# A nanobody against 5-carboxymethyl-2-hydroxymuconate Delta-isomerase

The surface covered by this nanobody consisted of two helices and their adjoining loops on 5-carboxymethyl-2-hydroxymuconate Delta-isomerase from Neisseria sp. 3986. One helix was rich in alanine and other nonpolar residues, while the other helix and the loop after it carried acidic side chains. All structures and binding outcomes described here were computed, not measured.

Target sequence: MPHLMVEISAGLAVDETKLLADLAQALYDSGEFVLGDIKSRLYRADVSLVGTGGGGQDFIAVRLLLLAGRTDAVKQALAQAVLAVLGGLPFDCKPQYSVEVVELSPLYRKA

Starting nanobody (VHH): QVQLVESGGGLVQAGGSLRLSCAASGFTFSRIFMYWYRQAPGKEREWVAAINRDGRIREYADSVKGRFTISRDNAKNTVYLQMNSLKPEDTAVYYCYVIPGGSYWGQGTQVTVSA

Computed backbone of the complex, before any changes:
Amino acid sequence: MPHLMVEISAGLAVDETKLLADLAQALYDSGEFVLGDIKSRLYRADVSLVGTGGGGQDFIAVRLLLLAGRTDAVKQALAQAVLAVLGGLPFDCKPQYSVEVVELSPLYRKA
Amino acid sequence: QVQLVESGGGLVQAGGSLRLSCAASGFTFSRIFMYWYRQAPGKEREWVAAINRDGRIREYADSVKGRFTISRDNAKNTVYLQMNSLKPEDTAVYYCYVIPGGSYWGQGTQVTVSA
Repeated sequence: MPHLMVEISAGLAVDETKLLADLAQALYDSGEFVLGDIKSRLYRADVSLVGTGGGGQDFIAVRLLLLAGRTDAVKQALAQAVLAVLGGLPFDCKPQYSVEVVELSPLYRKA
Repeated sequence: QVQLVESGGGLVQAGGSLRLSCAASGFTFSRIFMYWYRQAPGKEREWVAAINRDGRIREYADSVKGRFTISRDNAKNTVYLQMNSLKPEDTAVYYCYVIPGGSYWGQGTQVTVSA
């Protein structure tokens, strides 16, 4: 049941559907998830700025929302798999990448 | 049962090279991300490298980038770590790691780099 949330800077040129598919594949390749349980979405900022904005810098920020109970080592391995996919993307001007693993509240419910 | 067995560690002078191997069993090796970690004396275990199922995506910790190369042979269920230009700060126990349905570490192999 992971939620994969991808936020990108306003001007970043990327194949959005392929990016989501590649990230979902990496999560599935961890062996931690059923493929159909991975729910992915991408948000493009309407307006974005890195620092004071002088450099034209882009970013990709990924949040992976998981049920609680996994160890820090498992969560780190998942974050590293996501970073590996991002690091392999063929950009001329490399975006800044970040990955955060967030445990869902024990009040989380699904239907 | 997941099993990971590392080998290839040893004593080497600074500037030297070693190649570590990790033989894996008990899961579908060819589908799974594999990792190397290391633990220096008195320090926390730290991530070193990751490799995706077919080896086309590889990532490294900044401290080893350009010196270490992760690779895999899916026919032999083995992941490798080629370590070049070794430094005394690379001295650690090196662990193979995988997470299918849990957290699974190998026994580790000692690498000692003398000045």

Residues were numbered sequentially along each chain, without an antibody numbering scheme. Each variant was made from the baseline, meaning the best design up to that point, and all substitutions were in the binder.

## CDR1 and CDR2 across the two helices

The first variant combined F33L in CDR1 with E59M in CDR2, and the prediction was for much weaker binding. Binder F33 had rested against target A26, A81 and A84 and shared a backbone hydrogen bond with D29, while binder E59 had touched A84. The variant could not be placed reliably on the target, and neither substitution could be blamed alone. Both were dropped.

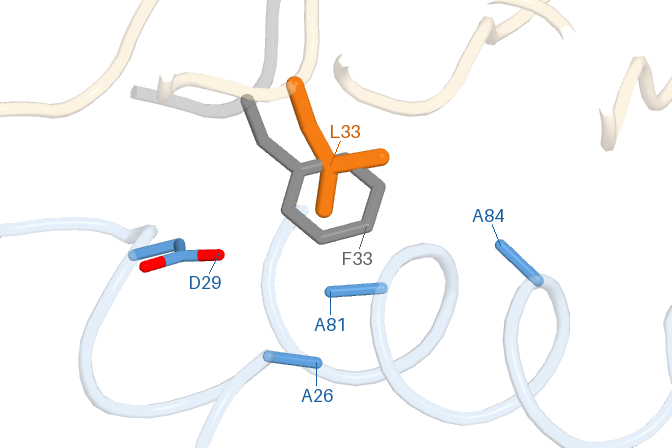
F33L is shown with target A26, D29, A81 and A84, with the old side chain in gray, the new one in orange and target residues in blue. Throughout, dashed lines are the polar contacts of just the one model drawn; the description keeps to bonds found in a majority of the models.

With R53Q in CDR2, binding was expected to be far poorer. The arginine had formed a salt bridge with target D29, and no dependable complex emerged with glutamine. Glutamine is shorter and uncharged, so loss of the charge pair was the likely cause. R53 stayed.

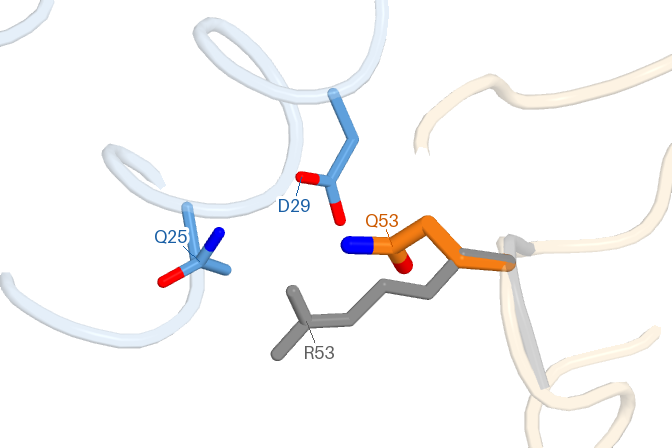
R53Q is shown near target Q25 and D29, with the variant laid onto the baseline's pose.

## The target's acidic loop and alanine-rich helix

In a word, the predicted verdict on G101N in CDR3 was "better". The glycine backbone had hydrogen-bonded to target E32. Asparagine kept that bond and added one between its backbone and that of target G31, although binder R31 lost its bond to the backbone of target Y28. Asparagine is less flexible than glycine and may have steadied the loop. G101N entered the baseline.

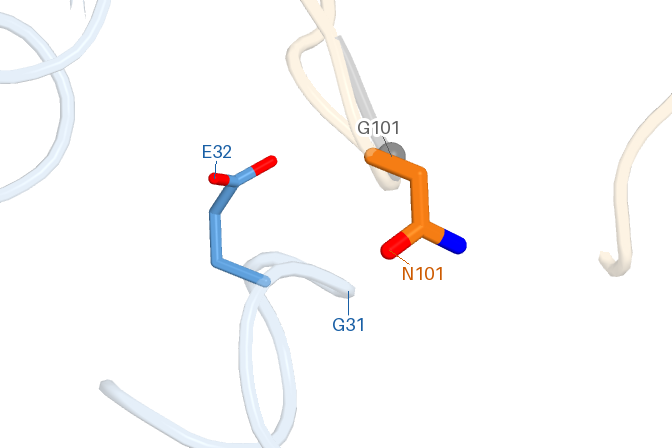
G101N is shown beside target G31 and E32.

Modelled binding by the I57L variant surpassed that of the baseline. This CDR2 position lay against target A84 and V85 both before and after, so the contacts did not explain the gain. Leucine branches farther from the backbone and perhaps fitted this nonpolar patch more comfortably. I57L was carried forward.

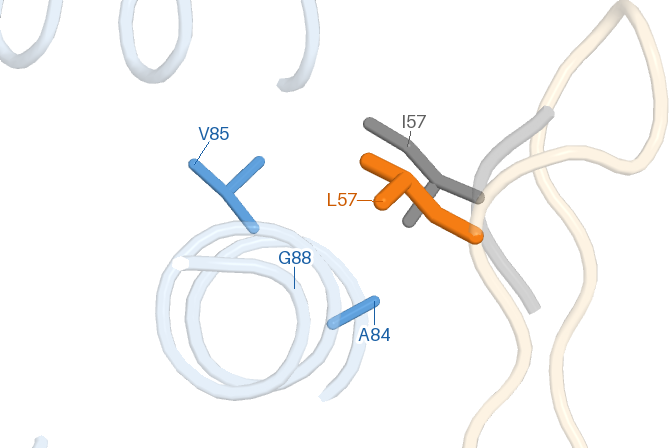
I57L is shown with target A84, V85 and G88.

## The rim of the interface

On the prediction for I32R in CDR1, binding would be much weaker. The isoleucine had only grazed target D29, S30 and G31, yet the variant had no convincing placement. A nonpolar residue here may have supported the shape of CDR1, a role that charged arginine would fill poorly even near an aspartate. The baseline was unchanged.

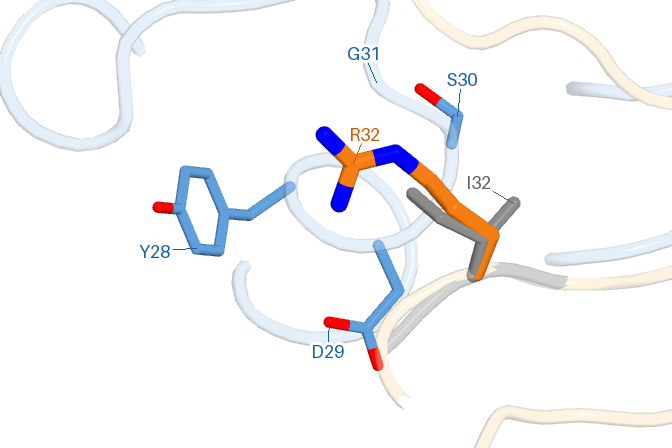
I32R is shown alongside target Y28, D29, S30 and G31.

With E59W in CDR2, predicted binding was far poorer. The glutamate had leaned on target L83 and A84, whereas the tryptophan variant's position on the target was uncertain. The large, rigid ring may have lacked room against the helix. E59 was retained.

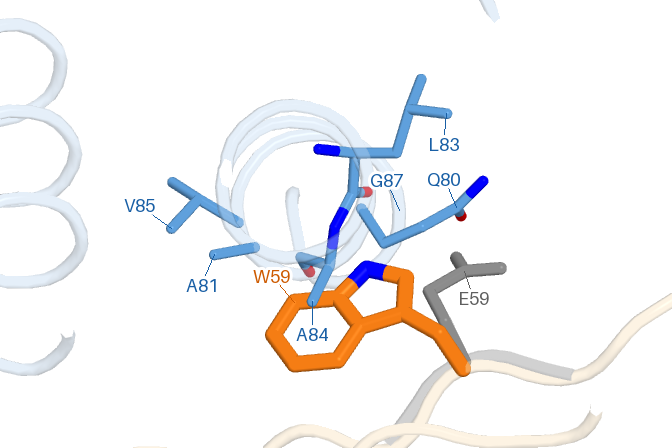
E59W is overlaid on the baseline's pose near target Q80, L83, A84 and G87.

The computed verdict on S103W in CDR3 was "far worse". Serine had made only glancing contact with target T71 and V74, and tryptophan gave no trustworthy complex. Crowding was a plausible cause, since light contact need not mean spare room. The substitution was discarded.

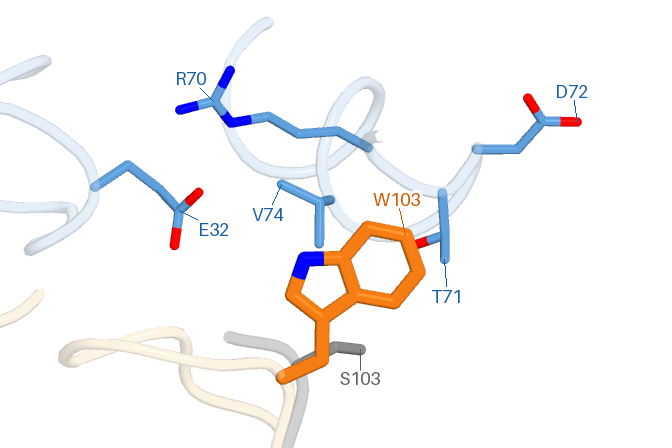
S103W is overlaid on the baseline's pose near target E32, T71 and V74.

## CDR1 and the centre of the site

The next variant paired I32L with Y35F in CDR1, and its predicted binding exceeded the baseline's. Leucine brushed target D29, S30 and G31 as isoleucine had. Phenylalanine stayed against target A77 but, lacking the hydroxyl, gave up tyrosine's hydrogen bond to that residue's backbone.

Elsewhere, binder W47 gained contact with target Q76, and binder P100 with target G31. Binder Y37, Y97 and N101 lost hydrogen bonds to target Q76, V74 and G31, respectively. Closer packing may have outweighed those bonds, but the credit could not be divided between the substitutions. Both entered the baseline.

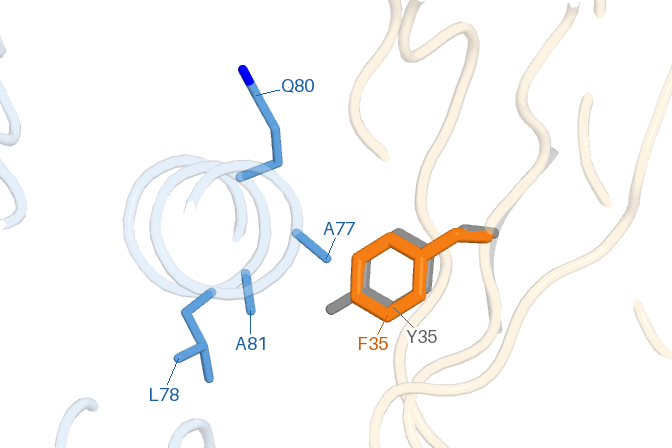
Y35F is shown with target A77, L78, Q80 and A81.

L32T was predicted to make binding much weaker. Threonine still skimmed target D29 and S30 but no longer G31, and the recently gained contacts of binder W47 and P100 disappeared. Together with I32R, this suggested that the position needed a sizeable nonpolar side chain, perhaps to hold its neighbours in place. L32 stayed.

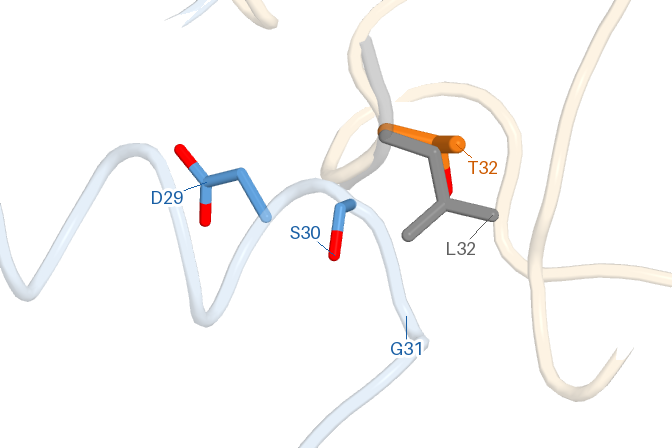
L32T is shown beside target D29, S30 and G31.

With L57V in CDR2 and I99M in CDR3, binding was expected to be poorer. Valine still met target A84 and V85, and methionine kept isoleucine's contacts with target S30, E32, V74, A77 and L78.

The differences lay around them. Binder Y37 lost a hydrogen bond to the backbone of target A73, and binder W47 and W105 lost contact with target Q76 and A73, respectively. Binder Y97 gained contact with target A77, and binder N101 a backbone hydrogen bond to target E32. The new side-chain shapes may have shifted how the nanobody sat, though their effects could not be separated. Neither was kept.

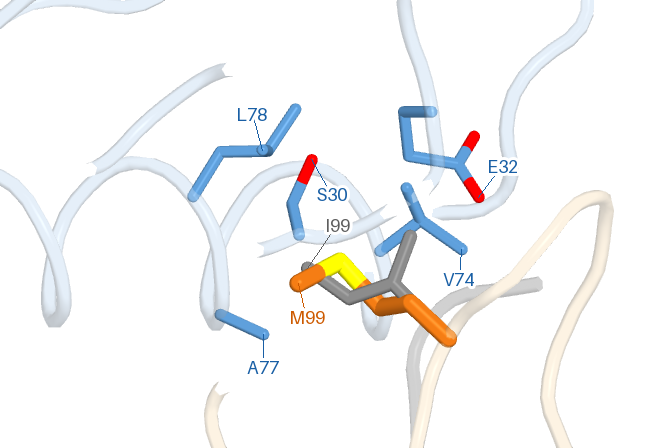
I99M is shown among target S30, E32, V74, A77 and L78.

## Around the target's D29 and G31

For F33I with R53I, the prediction came down to "far worse". Binder F33 had contacted target A26, D29, A81 and A84, and binder R53 had paired with the charge of D29. With ring and charge both gone, no reliable arrangement was found. This agreed with the R53Q result but isolated neither substitution, and both were dropped.

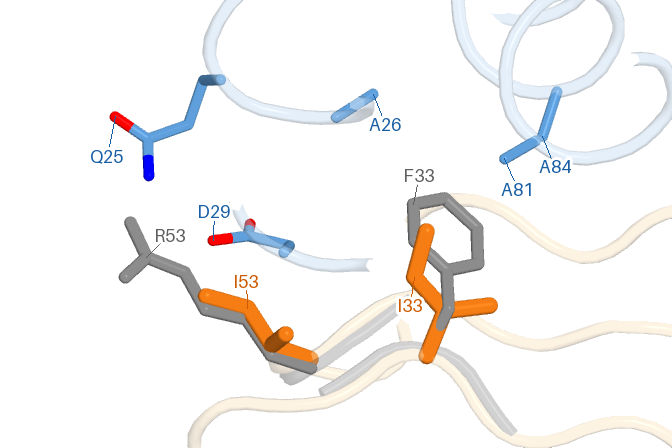
F33I and R53I are overlaid on the baseline's pose near target Q25, A26, D29, A81 and A84.

Computed binding by the P100Y variant trailed far behind the baseline. This CDR3 proline had sat against target G31, whereas tyrosine only grazed S30 and G31. Hydrogen bonds gained from binder Y97 to target V74 and from binder G102 to target E32 did not compensate. Proline restricts the backbone and may have held CDR3 in a suitable shape, and it was retained.

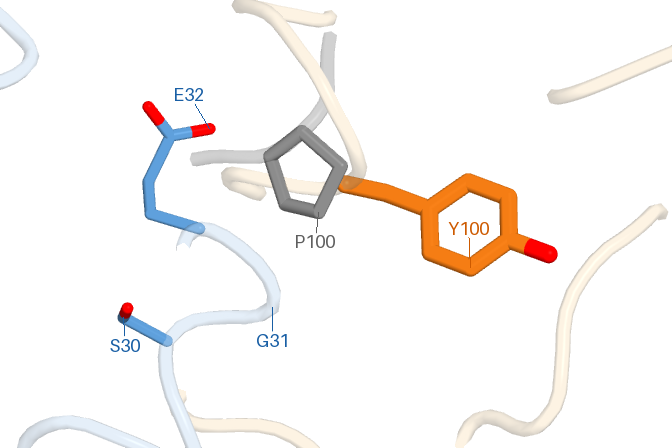
P100Y is shown with target S30, G31 and E32.

On the prediction for F33L alone, binding would be weaker. Leucine preserved the backbone hydrogen bond with target D29 and lay against D29 and S30, but it no longer reached A26, A81 or A84. The broad phenyl ring seemed better suited to spanning the alanines of both helices. F33 stayed.

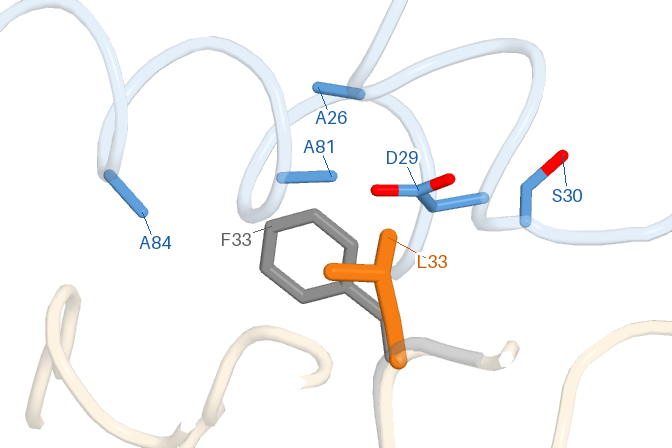
F33L is shown with target A26, D29, S30, A81 and A84.

## Around the target's V74 and A77

With G102F in CDR3, modelled binding was poorer. Glycine had lightly touched target T71 and V74, while phenylalanine found no consistent partner on the target. The ring may have cost the loop a backbone shape open to glycine without adding useful packing. It was not kept.

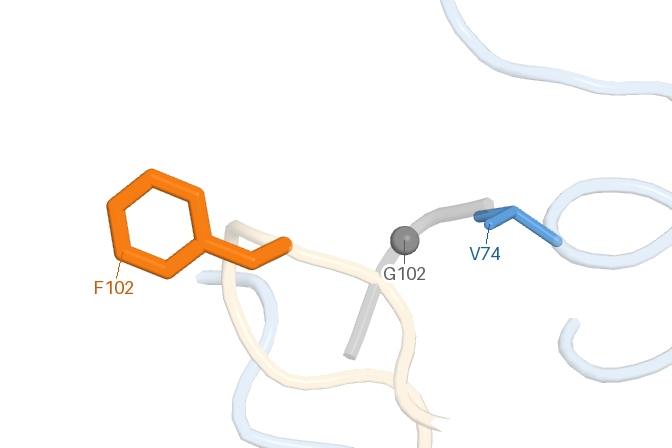
G102F is shown near target V74.

In a word, the prediction for F35Q in CDR1 was "worse". Glutamine maintained contact with target A77 and hydrogen-bonded to its backbone, as the original tyrosine had. Binder Y37 and Y97 gained contact with target Q76 and A77, respectively. However, Y37 lost its hydrogen bond to target A73, binder W47 and L57 parted from target Q76 and A84, and binder K65 came near the like-charged target K94. An aromatic ring appeared to matter more here than the hydrogen bond, and F35 remained.

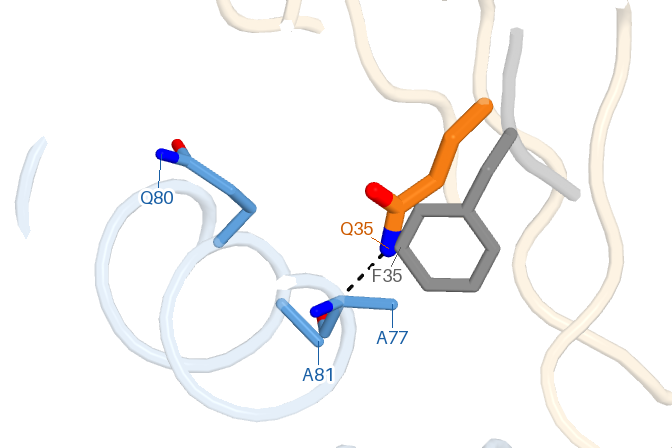
F35Q is shown with target A77, Q80 and A81.

The variant combining I99R and G102R in CDR3 fell far short of the baseline in predicted binding. Binder I99 had nestled among target S30, E32, V74, A77 and L78, with binder G102 at the edge of the site. The double variant could not be positioned with confidence. Burying a charge among nonpolar residues was a plausible cost, although neither arginine was tested alone. Both were discarded.

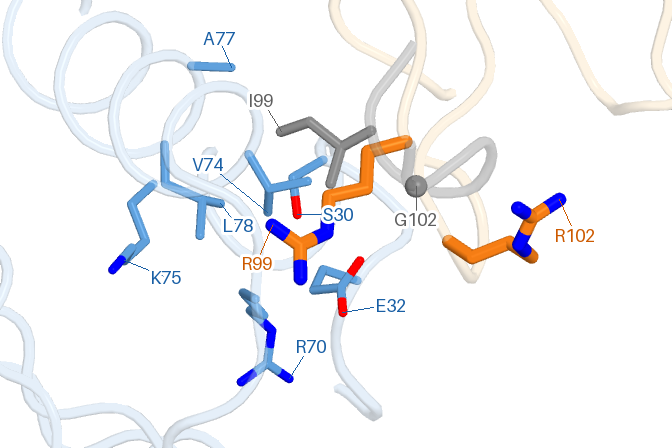
I99R and G102R are overlaid on the baseline's pose near target E32, R70, V74, A77 and L78.

I99A was predicted to make binding much weaker. Isoleucine had bridged target S30 and E32 on one side and V74, A77 and L78 on the other, and alanine yielded no dependable complex. A single methyl group probably left that space unfilled. I99 was retained.

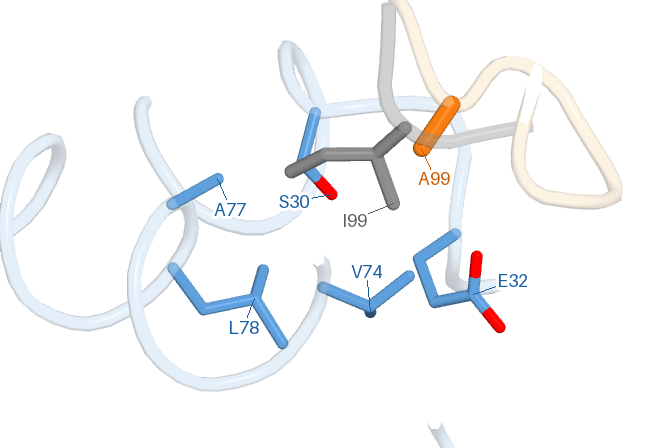
I99A is overlaid on the baseline's pose among target S30, E32, V74, A77 and L78.

## The whole interface

The best design carried I32L, Y35F, I57L and G101N. Its interface was modelled with confidence, and its predicted binding was far better than that of the starting nanobody.

Final sequence: QVQLVESGGGLVQAGGSLRLSCAASGFTFSRLFMFWYRQAPGKEREWVAAINRDGRLREYADSVKGRFTISRDNAKNTVYLQMNSLKPEDTAVYYCYVIPNGSYWGQGTQVTVSA

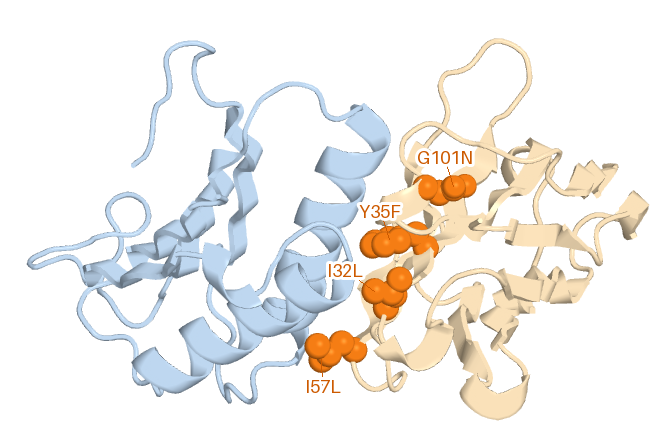
The final complex is shown with the target in pale blue, the binder in pale orange and the side chains that differ from the start as orange spheres.

The predictions favored a closely fitted nonpolar centre with a salt bridge beside it. On the binder, this meant an aromatic ring at position 33 spanning both helices, another at 35 over target A77, isoleucine at 99 against target V74, A77 and L78, and arginine at 53 paired with target D29. Around that core, they favored leucine at 57, a sizeable aliphatic residue at 32, proline at 100 and asparagine at 101.

They disfavored shrinking binder residues 33 or 99, removing the charge at 53, making 32 polar or charged, and placing bulky aromatics at 59, 100, 102 or 103. Extra hydrogen bonds did not improve predicted binding in variants that also gave up existing packing.